Client: The target is Superinfection exclusion protein: MKLRVWHIPQVPMKPFIVEVGSVEEGVRMMDALADYDAFQYDNNIKPDYCNANGLQMFDESLTDQDLEDMELDDRWIDWYSECQCYDDPREYLESLKEETTAA

The starting nanobody, numbered sequentially along its chain, is: QVQLQESGGGLVQAGGSLRLSCTTSGFTFRLKLMSWFRQAPGEEREFVGAINLGDGNTYYADSVKGRFTISRDNAKNTFYLQMNSLKTEDTAVYYCAASYISGPTMGGPSNWGQGTQVTVSS

Computed backbone of the complex, before any changes:
């Protein structure tokens, strides 16, 4: 399953896109990009920032009709876990830690 | 397939306030982002602001930051745009819009309402 991060350092603008290999890598990338905006602001590199980011997955199962119904240009959608129990990658990662400690 | 209905537009004097509403219905499952755009005659549509439905974060264009506020009422399936300190430059048709993905939030929403006219007189 293909994953990518989108990051907008100053809303509104075209997002910066970074492909990632895992949900954990995606969260680290999102956090790093957001922290870098803060770093730039704190060091007078830019006058302010208003960032947003998120994790997407490529859903090969979407049909052309699905794309039309959802008015999507491609099959990159917001990430959710395989069980569809989680749509927040941070909550998902935390749940995996609880499983490994409770076994 | 989400249905969007804007309301609350009208005539207001500069410096005044107005609250727009956007009621959602129909296929609201999996909505991720709600946005406000505006279009003055002869102009391209301009992003005003958005709310991410997952985390509740809001985002605003520089031209309205500090004057406009987006909020939601989940019980009424309604999103609001509170507009304060209105200027004649804010005169436009205001559209709410919905997206089934949260990003890119500003590049092109999936579904549009019919729009509501806001006119700010000097």
């Amino acid at each position: 399953m293909k994953l990518r991060v989108w990051h907008i350092p100053q809303v509104p603008m075209k997002p910066f896109i970074v492909e990632v290999g895992s949900v954990e890598e995606g969260v680290r990338m999102m956090d790093a990009l957001a922290d870098y905006d803060a770093f730039q602001y704190d060091n007078n590199i830019k006058p302010d920032y208003c960032n947003a980011n998120g994790l997407q997955m490529f859903d090969e199962s979407l049909t052309d009709q699905d794309l039309e119904d959802m008015e999507l240009d491609d099959r990159w959608i917001d990430w959710y876990s395989e069980c569809q129990c989680y749509d927040d990658p941070r909550e998902y990662l935390e749940s995996l830690k609880e499983e490994t400690t409770a076994a | 397939q989400v249905q969007l209905q804007e309301s609350g537009g009208g005539l207001v004097q500069a410096g005044g306030s107005l609250r727009l509403s956007c009621t959602t219905s129909g296929f609201t499952f999996r909505l991720k982002l709600m946005s406000w755009f505006r279009q003055a005659p002869g102009e391209e549509r301009e992003f005003v602001g958005a709310i991410n439905l997952g985390d509740g974060n809001t985002y605003y264009a520089d031209s309205v930051k500090g004057r406009f506020t987006i909020s939601r009422d989940n019980a009424k399936n309604t999103f609001y745009l509170q507009m304060n300190s209105l200027k004649t430059e804010d005169t436009a048709v205001y559209y709410c819009a919905a997206s089934y993905i949260s990003g890119p939030t500003m590049g092109g929403p999936s579904n549009w309402g019919q729009g509501t006219q806001v006119t700010v007189s000097s």

Consultant: All structures and outcomes here are predictions from a structural model, plausible but unverified by measurement.

Client: Is R30S+K32R+G103P predicted to improve the nanobody's binding?

Consultant: No, predicted binding is worse. In the starting design, our baseline, binder R30 grazes target M70, K32 grazes target D78, and G103 lies lightly against target W6, Q56 and D78. The variant has no reliable placement, so the contacts cannot show which replacement hurts.

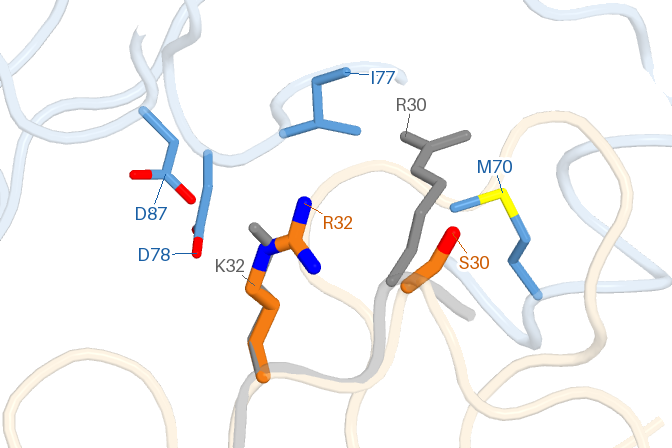
K32R and R30S laid onto the baseline pose near target M70, D78 and D87, with old side chains gray, new ones orange and target residues blue. These views use one predicted model apiece and draw its polar contacts as dashes; the text counts only contacts that most of the models share.

Client: Would Y59F+N111T be worth keeping?

Consultant: No, modelled binding declines. Binder Y59 in CDR2 rests against target V11 and A52, while N111 in CDR3 skims target E71. Phenylalanine removes a hydroxyl and threonine replaces an amide, but without a dependable pose neither can be blamed.

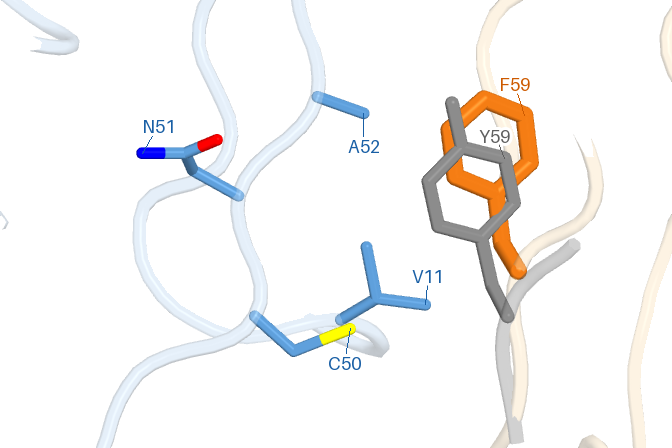
Y59F beside target V11, C50, N51 and A52.

Client: Does K32R+T105D+N111Y make a better binder?

Consultant: No, a worse one is predicted, with no settled pose. Binder K32 and N111 only brush target D78 and E71, and T105 has no lasting contact. Aspartate adds negative charge facing an acidic target, though this step does not isolate that effect.

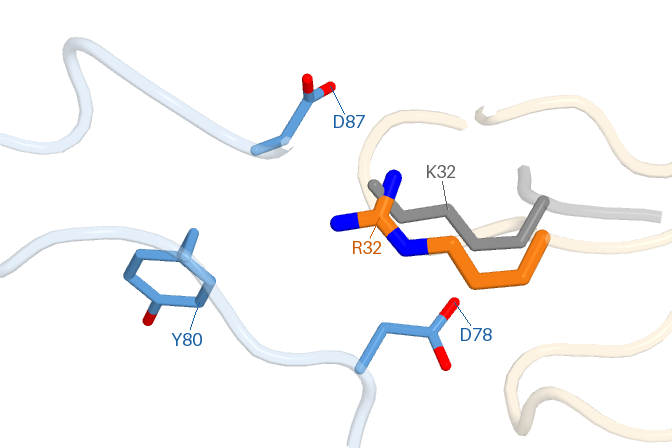
K32R with target D78, Y80 and D87.

Client: Is K32N expected to bind more tightly or more loosely than the baseline?

Consultant: More loosely, in the prediction, and its placement is uncertain. This CDR1 lysine makes only light contact with target D78, yet replacing it alone is costly. I infer that its positive charge or its reach helps near that carboxylate.

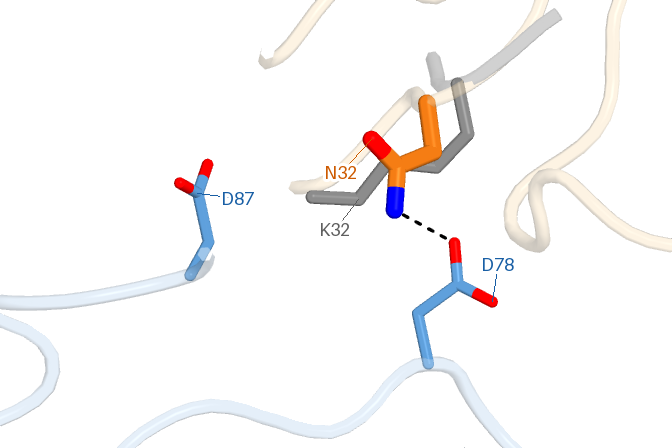
K32N with target D78 and D87.

Client: Does binding get worse or better with Y59I+S102R+S110D?

Consultant: Worse, the model suggests. Binder S102 in CDR3 hydrogen-bonds to target D78 through both backbone and side chain, S110 lies against target E71, and Y59 covers target V11 and A52. No trustworthy pose emerges. Arginine might crowd the serine's site, and aspartate might repel target E71.

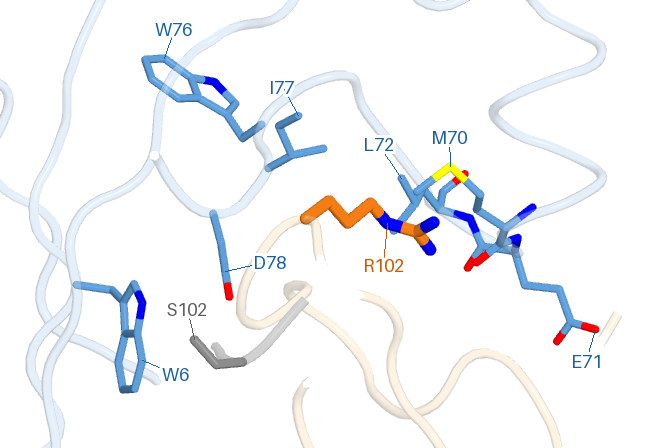
S102R laid onto the baseline pose near target W6, W76, I77 and D78.

Client: Predict the effect of Y59D+P104F on complex formation.

Consultant: It is predicted to be disfavored. Binder Y59 gives up the ring that meets target V11 and A52, and CDR3 loses the proline resting on target P15. Either could matter, but the new contacts are unresolved.

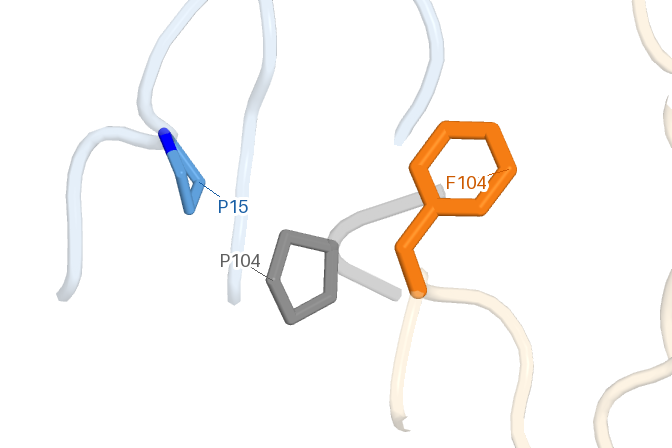
P104F laid onto the baseline pose beside target P15.

Client: Does P104T+N111Q improve binding?

Consultant: No, it makes computed binding worse. Binder P104, against target P15, becomes polar and less constrained, while N111, at the edge of target E71, grows longer. The variant cannot be placed reliably, leaving the cause open.

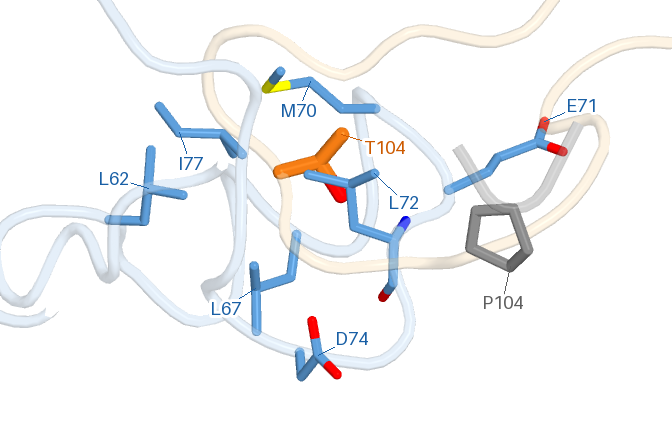
P104T laid onto the baseline pose, with target M70, E71, L72 and I77.

Client: If Y59F+T105S were adopted, would it be worth keeping?

Consultant: No, predicted binding declines, and the pose is unclear. Binder T105 has no stable partner, whereas Y59 meets target V11 and A52. Both steps containing Y59F fare worse, hinting that the hydroxyl matters, although neither tests it alone.

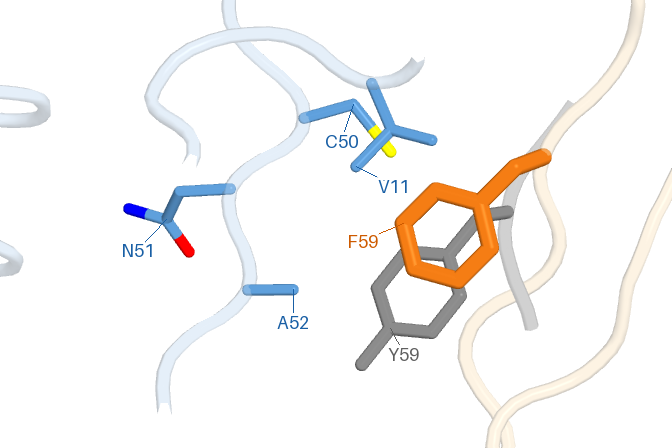
Y59F near target V11, N51 and A52.

Client: Does K32H+Y100I make this a better binder?

Consultant: No, a worse one by prediction. Histidine largely removes the binder's charge near target D78, and isoleucine removes the CDR3 ring lying against target M70. With no credible pose, I cannot separate those effects.

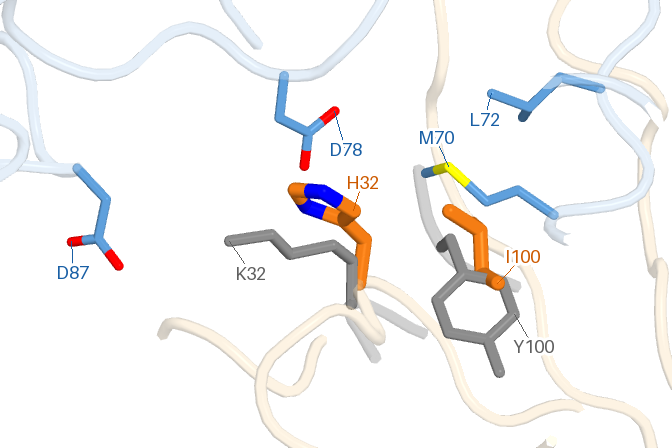
K32H and Y100I laid onto the baseline pose near target M70, L72 and D78.

Client: Would Y100L alone bind more tightly or more loosely?

Consultant: More loosely, according to the model, which finds no firm placement. Binder Y100 leans on target M70, and methionine often pairs well with aromatic rings. Leucine is hydrophobic too, so the ring's shape or its hydroxyl probably contributes.

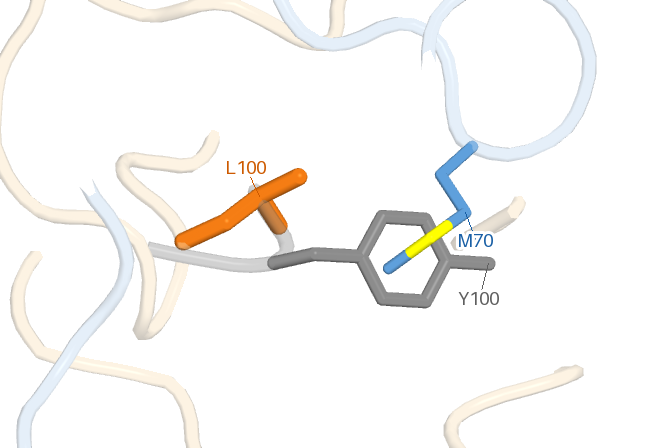
Y100L beside target M70.

Client: Is binding worse or better with R30S+S110T?

Consultant: Most likely worse, as modelled. Binder R30 only skims target M70, but serine removes its charge, and threonine adds a methyl where S110 meets target E71. The variant's pose is too uncertain to explain the loss.

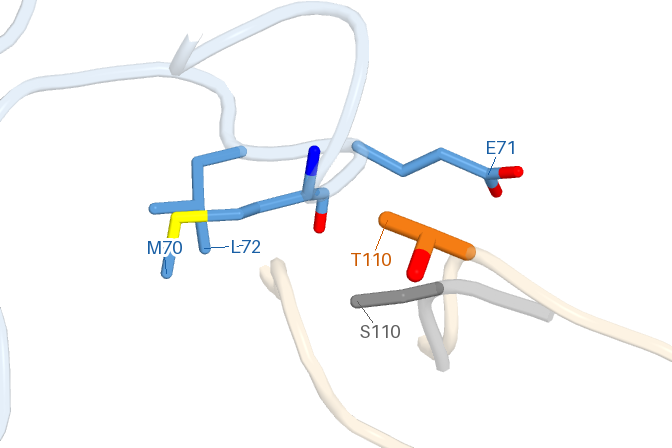
S110T laid onto the baseline pose near target M70, E71 and L72.

Client: What is the prediction for complex formation with G103V?

Consultant: It is predicted to be strongly favored, and this becomes the baseline. The CDR3 glycine only grazes target W6, Q56 and D78, whereas valine sits against W6. It probably fills space beside the indole ring and may steady the loop. Binder P104 also shifts from target P15 to V11, and binder S110 gains a hydrogen bond from its backbone to target E71.

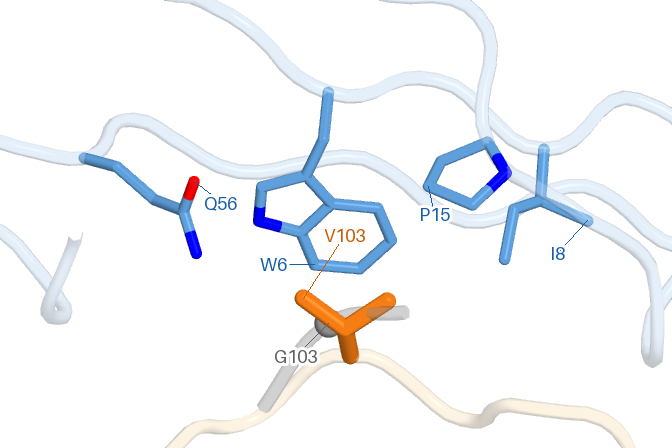
G103V among target W6, I8, P15 and Q56.

Client: Does S102G+S110G improve binding?

Consultant: No, predicted binding is far worse. Binder G102 keeps the backbone hydrogen bond to target D78 but lacks the side-chain one. Binder G110 loses the serine's backbone and side-chain bonds to target E71 and hardly reaches it. Lost hydroxyls and a floppier loop could both contribute.

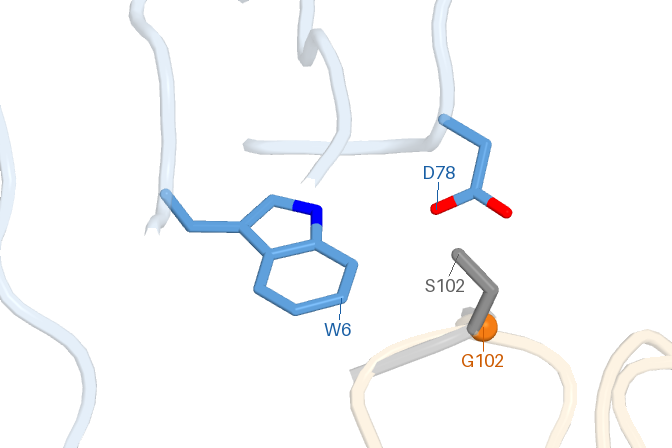
S102G with target W6 and D78.

Client: Would P109L be worth keeping?

Consultant: Not especially; computed binding barely changes, so the baseline stays. Binder P109 in CDR3 just brushes target E71, and leucine finds no lasting partner. There seems little contact to lose.

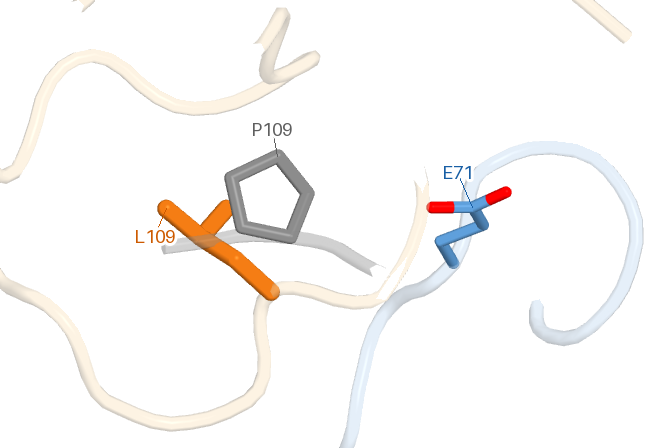
P109L near target E71.

Client: Does R30F make a better binder?

Consultant: No, it is predicted to be about the same and is not kept. Binder R30 now grazes target Q84, and phenylalanine makes no persistent contact. A hydrophobic ring presumably offers little without a surface to cover.

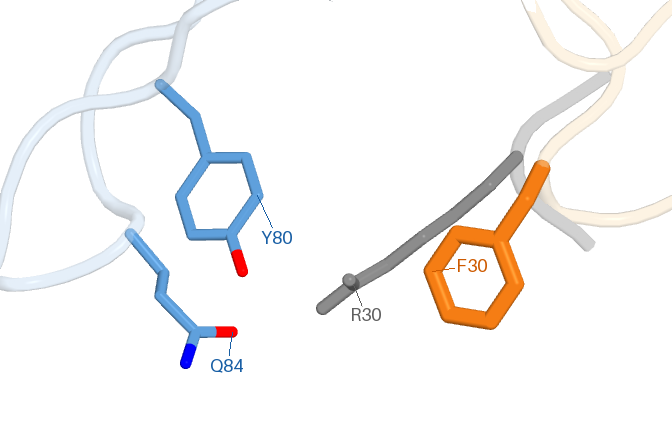
R30F with target Y80 and Q84.

Client: Would R30H+S102G+P104S bind more tightly or more loosely?

Consultant: Far more loosely, the model predicts, with no dependable pose. The binder loses the S102 hydroxyl that bonds to target D78, and the P104 ring nestled against target W6, I8 and V11. These seem likelier causes than the peripheral R30, though none is isolated.

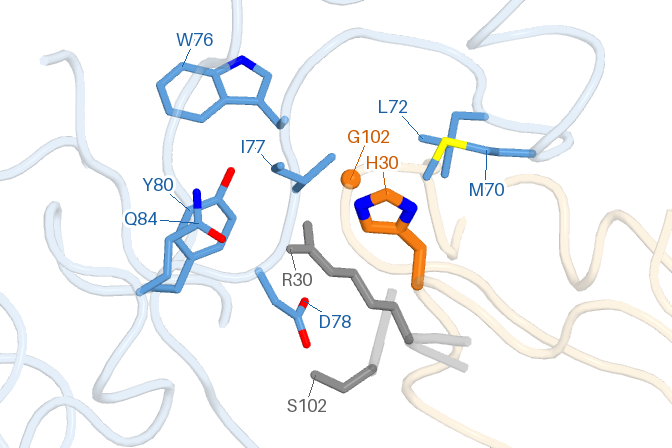
R30H and S102G laid onto the baseline pose near target I77, D78, Y80 and Q84.

Client: Does binding get worse or better with S110G+N111Y?

Consultant: Better, by prediction, and both enter the baseline. Binder G110 loses its hydroxyl but bonds backbone to backbone with target E71. Binder Y111 trades the asparagine's backbone bond to target E71 for a hydrogen bond to the backbone of target D69, and lies across M70 and E71. Binder F29 also meets target M70, and R30 forms a salt bridge with target D87. Since S110G is tolerated here, S102G looks the likelier cause of their earlier joint loss, unless the tyrosine compensates.

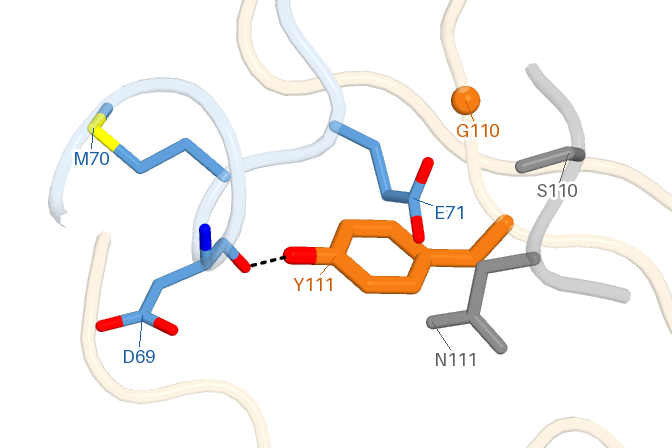
N111Y and S110G beside target D69, M70 and E71.

Client: Predict how P104I+G110Y+Y111N affects complex formation.

Consultant: It is predicted to be favored, and all three carry forward. Binder P104 contacts target W6, I8 and V11; I104 instead rests on V11 and P12 and bonds backbone to backbone with target M13. Unlike proline, isoleucine has a backbone NH, which may permit that bond.

Binder Y110 loses the backbone bond and only skims target E71, while the restored N111 touches E71 without the tyrosine's other contacts. Binder Q1 gains contact with target D69, but binder F29, R30 and F47 lose their links to target M70, D87 and V11, respectively. P104I plausibly outweighs these losses, but it is not tested alone.

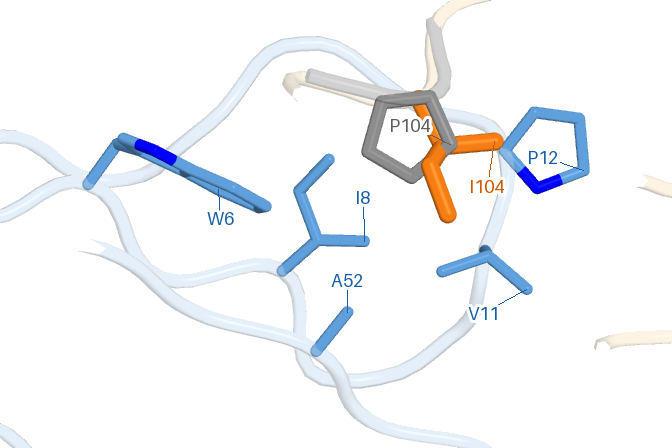
P104I among target W6, I8, V11 and P12.

Client: Does R30Q improve binding?

Consultant: No, it is roughly neutral in the model and is not adopted. Binder R30 here brushes target Y80, and glutamine holds no regular contact. Binder I101 also loses its contact with target I77, without evident cost.

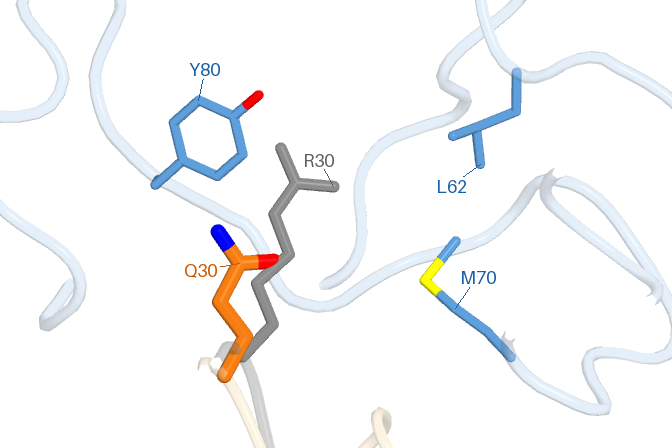
R30Q with target L62, M70 and Y80.

Client: Which design ranks best overall?

Consultant: The one carrying G103V+P104I+S110Y relative to the start. It is predicted to bind far better, with a confidently modelled interface: QVQLQESGGGLVQAGGSLRLSCTTSGFTFRLKLMSWFRQAPGEEREFVGAINLGDGNTYYADSVKGRFTISRDNAKNTFYLQMNSLKTEDTAVYYCAASYISVITMGGPYNWGQGTQVTVSS

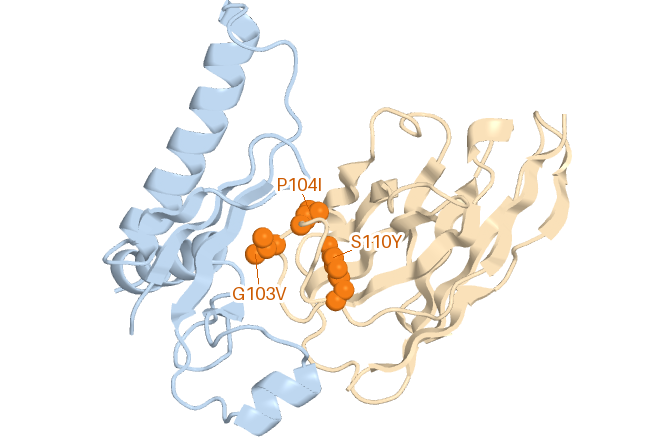
The whole final complex, with the target pale blue, the binder pale orange and side chains that differ from the start as orange spheres.

Client: What does this target want from a binder?

Consultant: The predictions favor a CDR3 that combines hydrophobic contact with hydrogen bonding. The clearest gain is valine at binder position 103, against target W6 and, in the final design, P15. Beside it, they favor a nonpolar residue at 104, with isoleucine covering target V11 and P12, and serine at 102 bonding to target D78.

Around that core, the favored design keeps aromatic Y100 on target M70, I101 on target I77, Y59 on target V11 and A52, and K32 beside target D78. Binder positions 30 and 109 tolerate the single replacements tried, while 110 and 111 accept more than one pairing near target E71.

The predictions argue against K32N and Y100L. Less directly, since the replacements come in combinations, they also discourage removing the binder's S102 hydroxyl, replacing Y59, or putting a small polar residue at 104.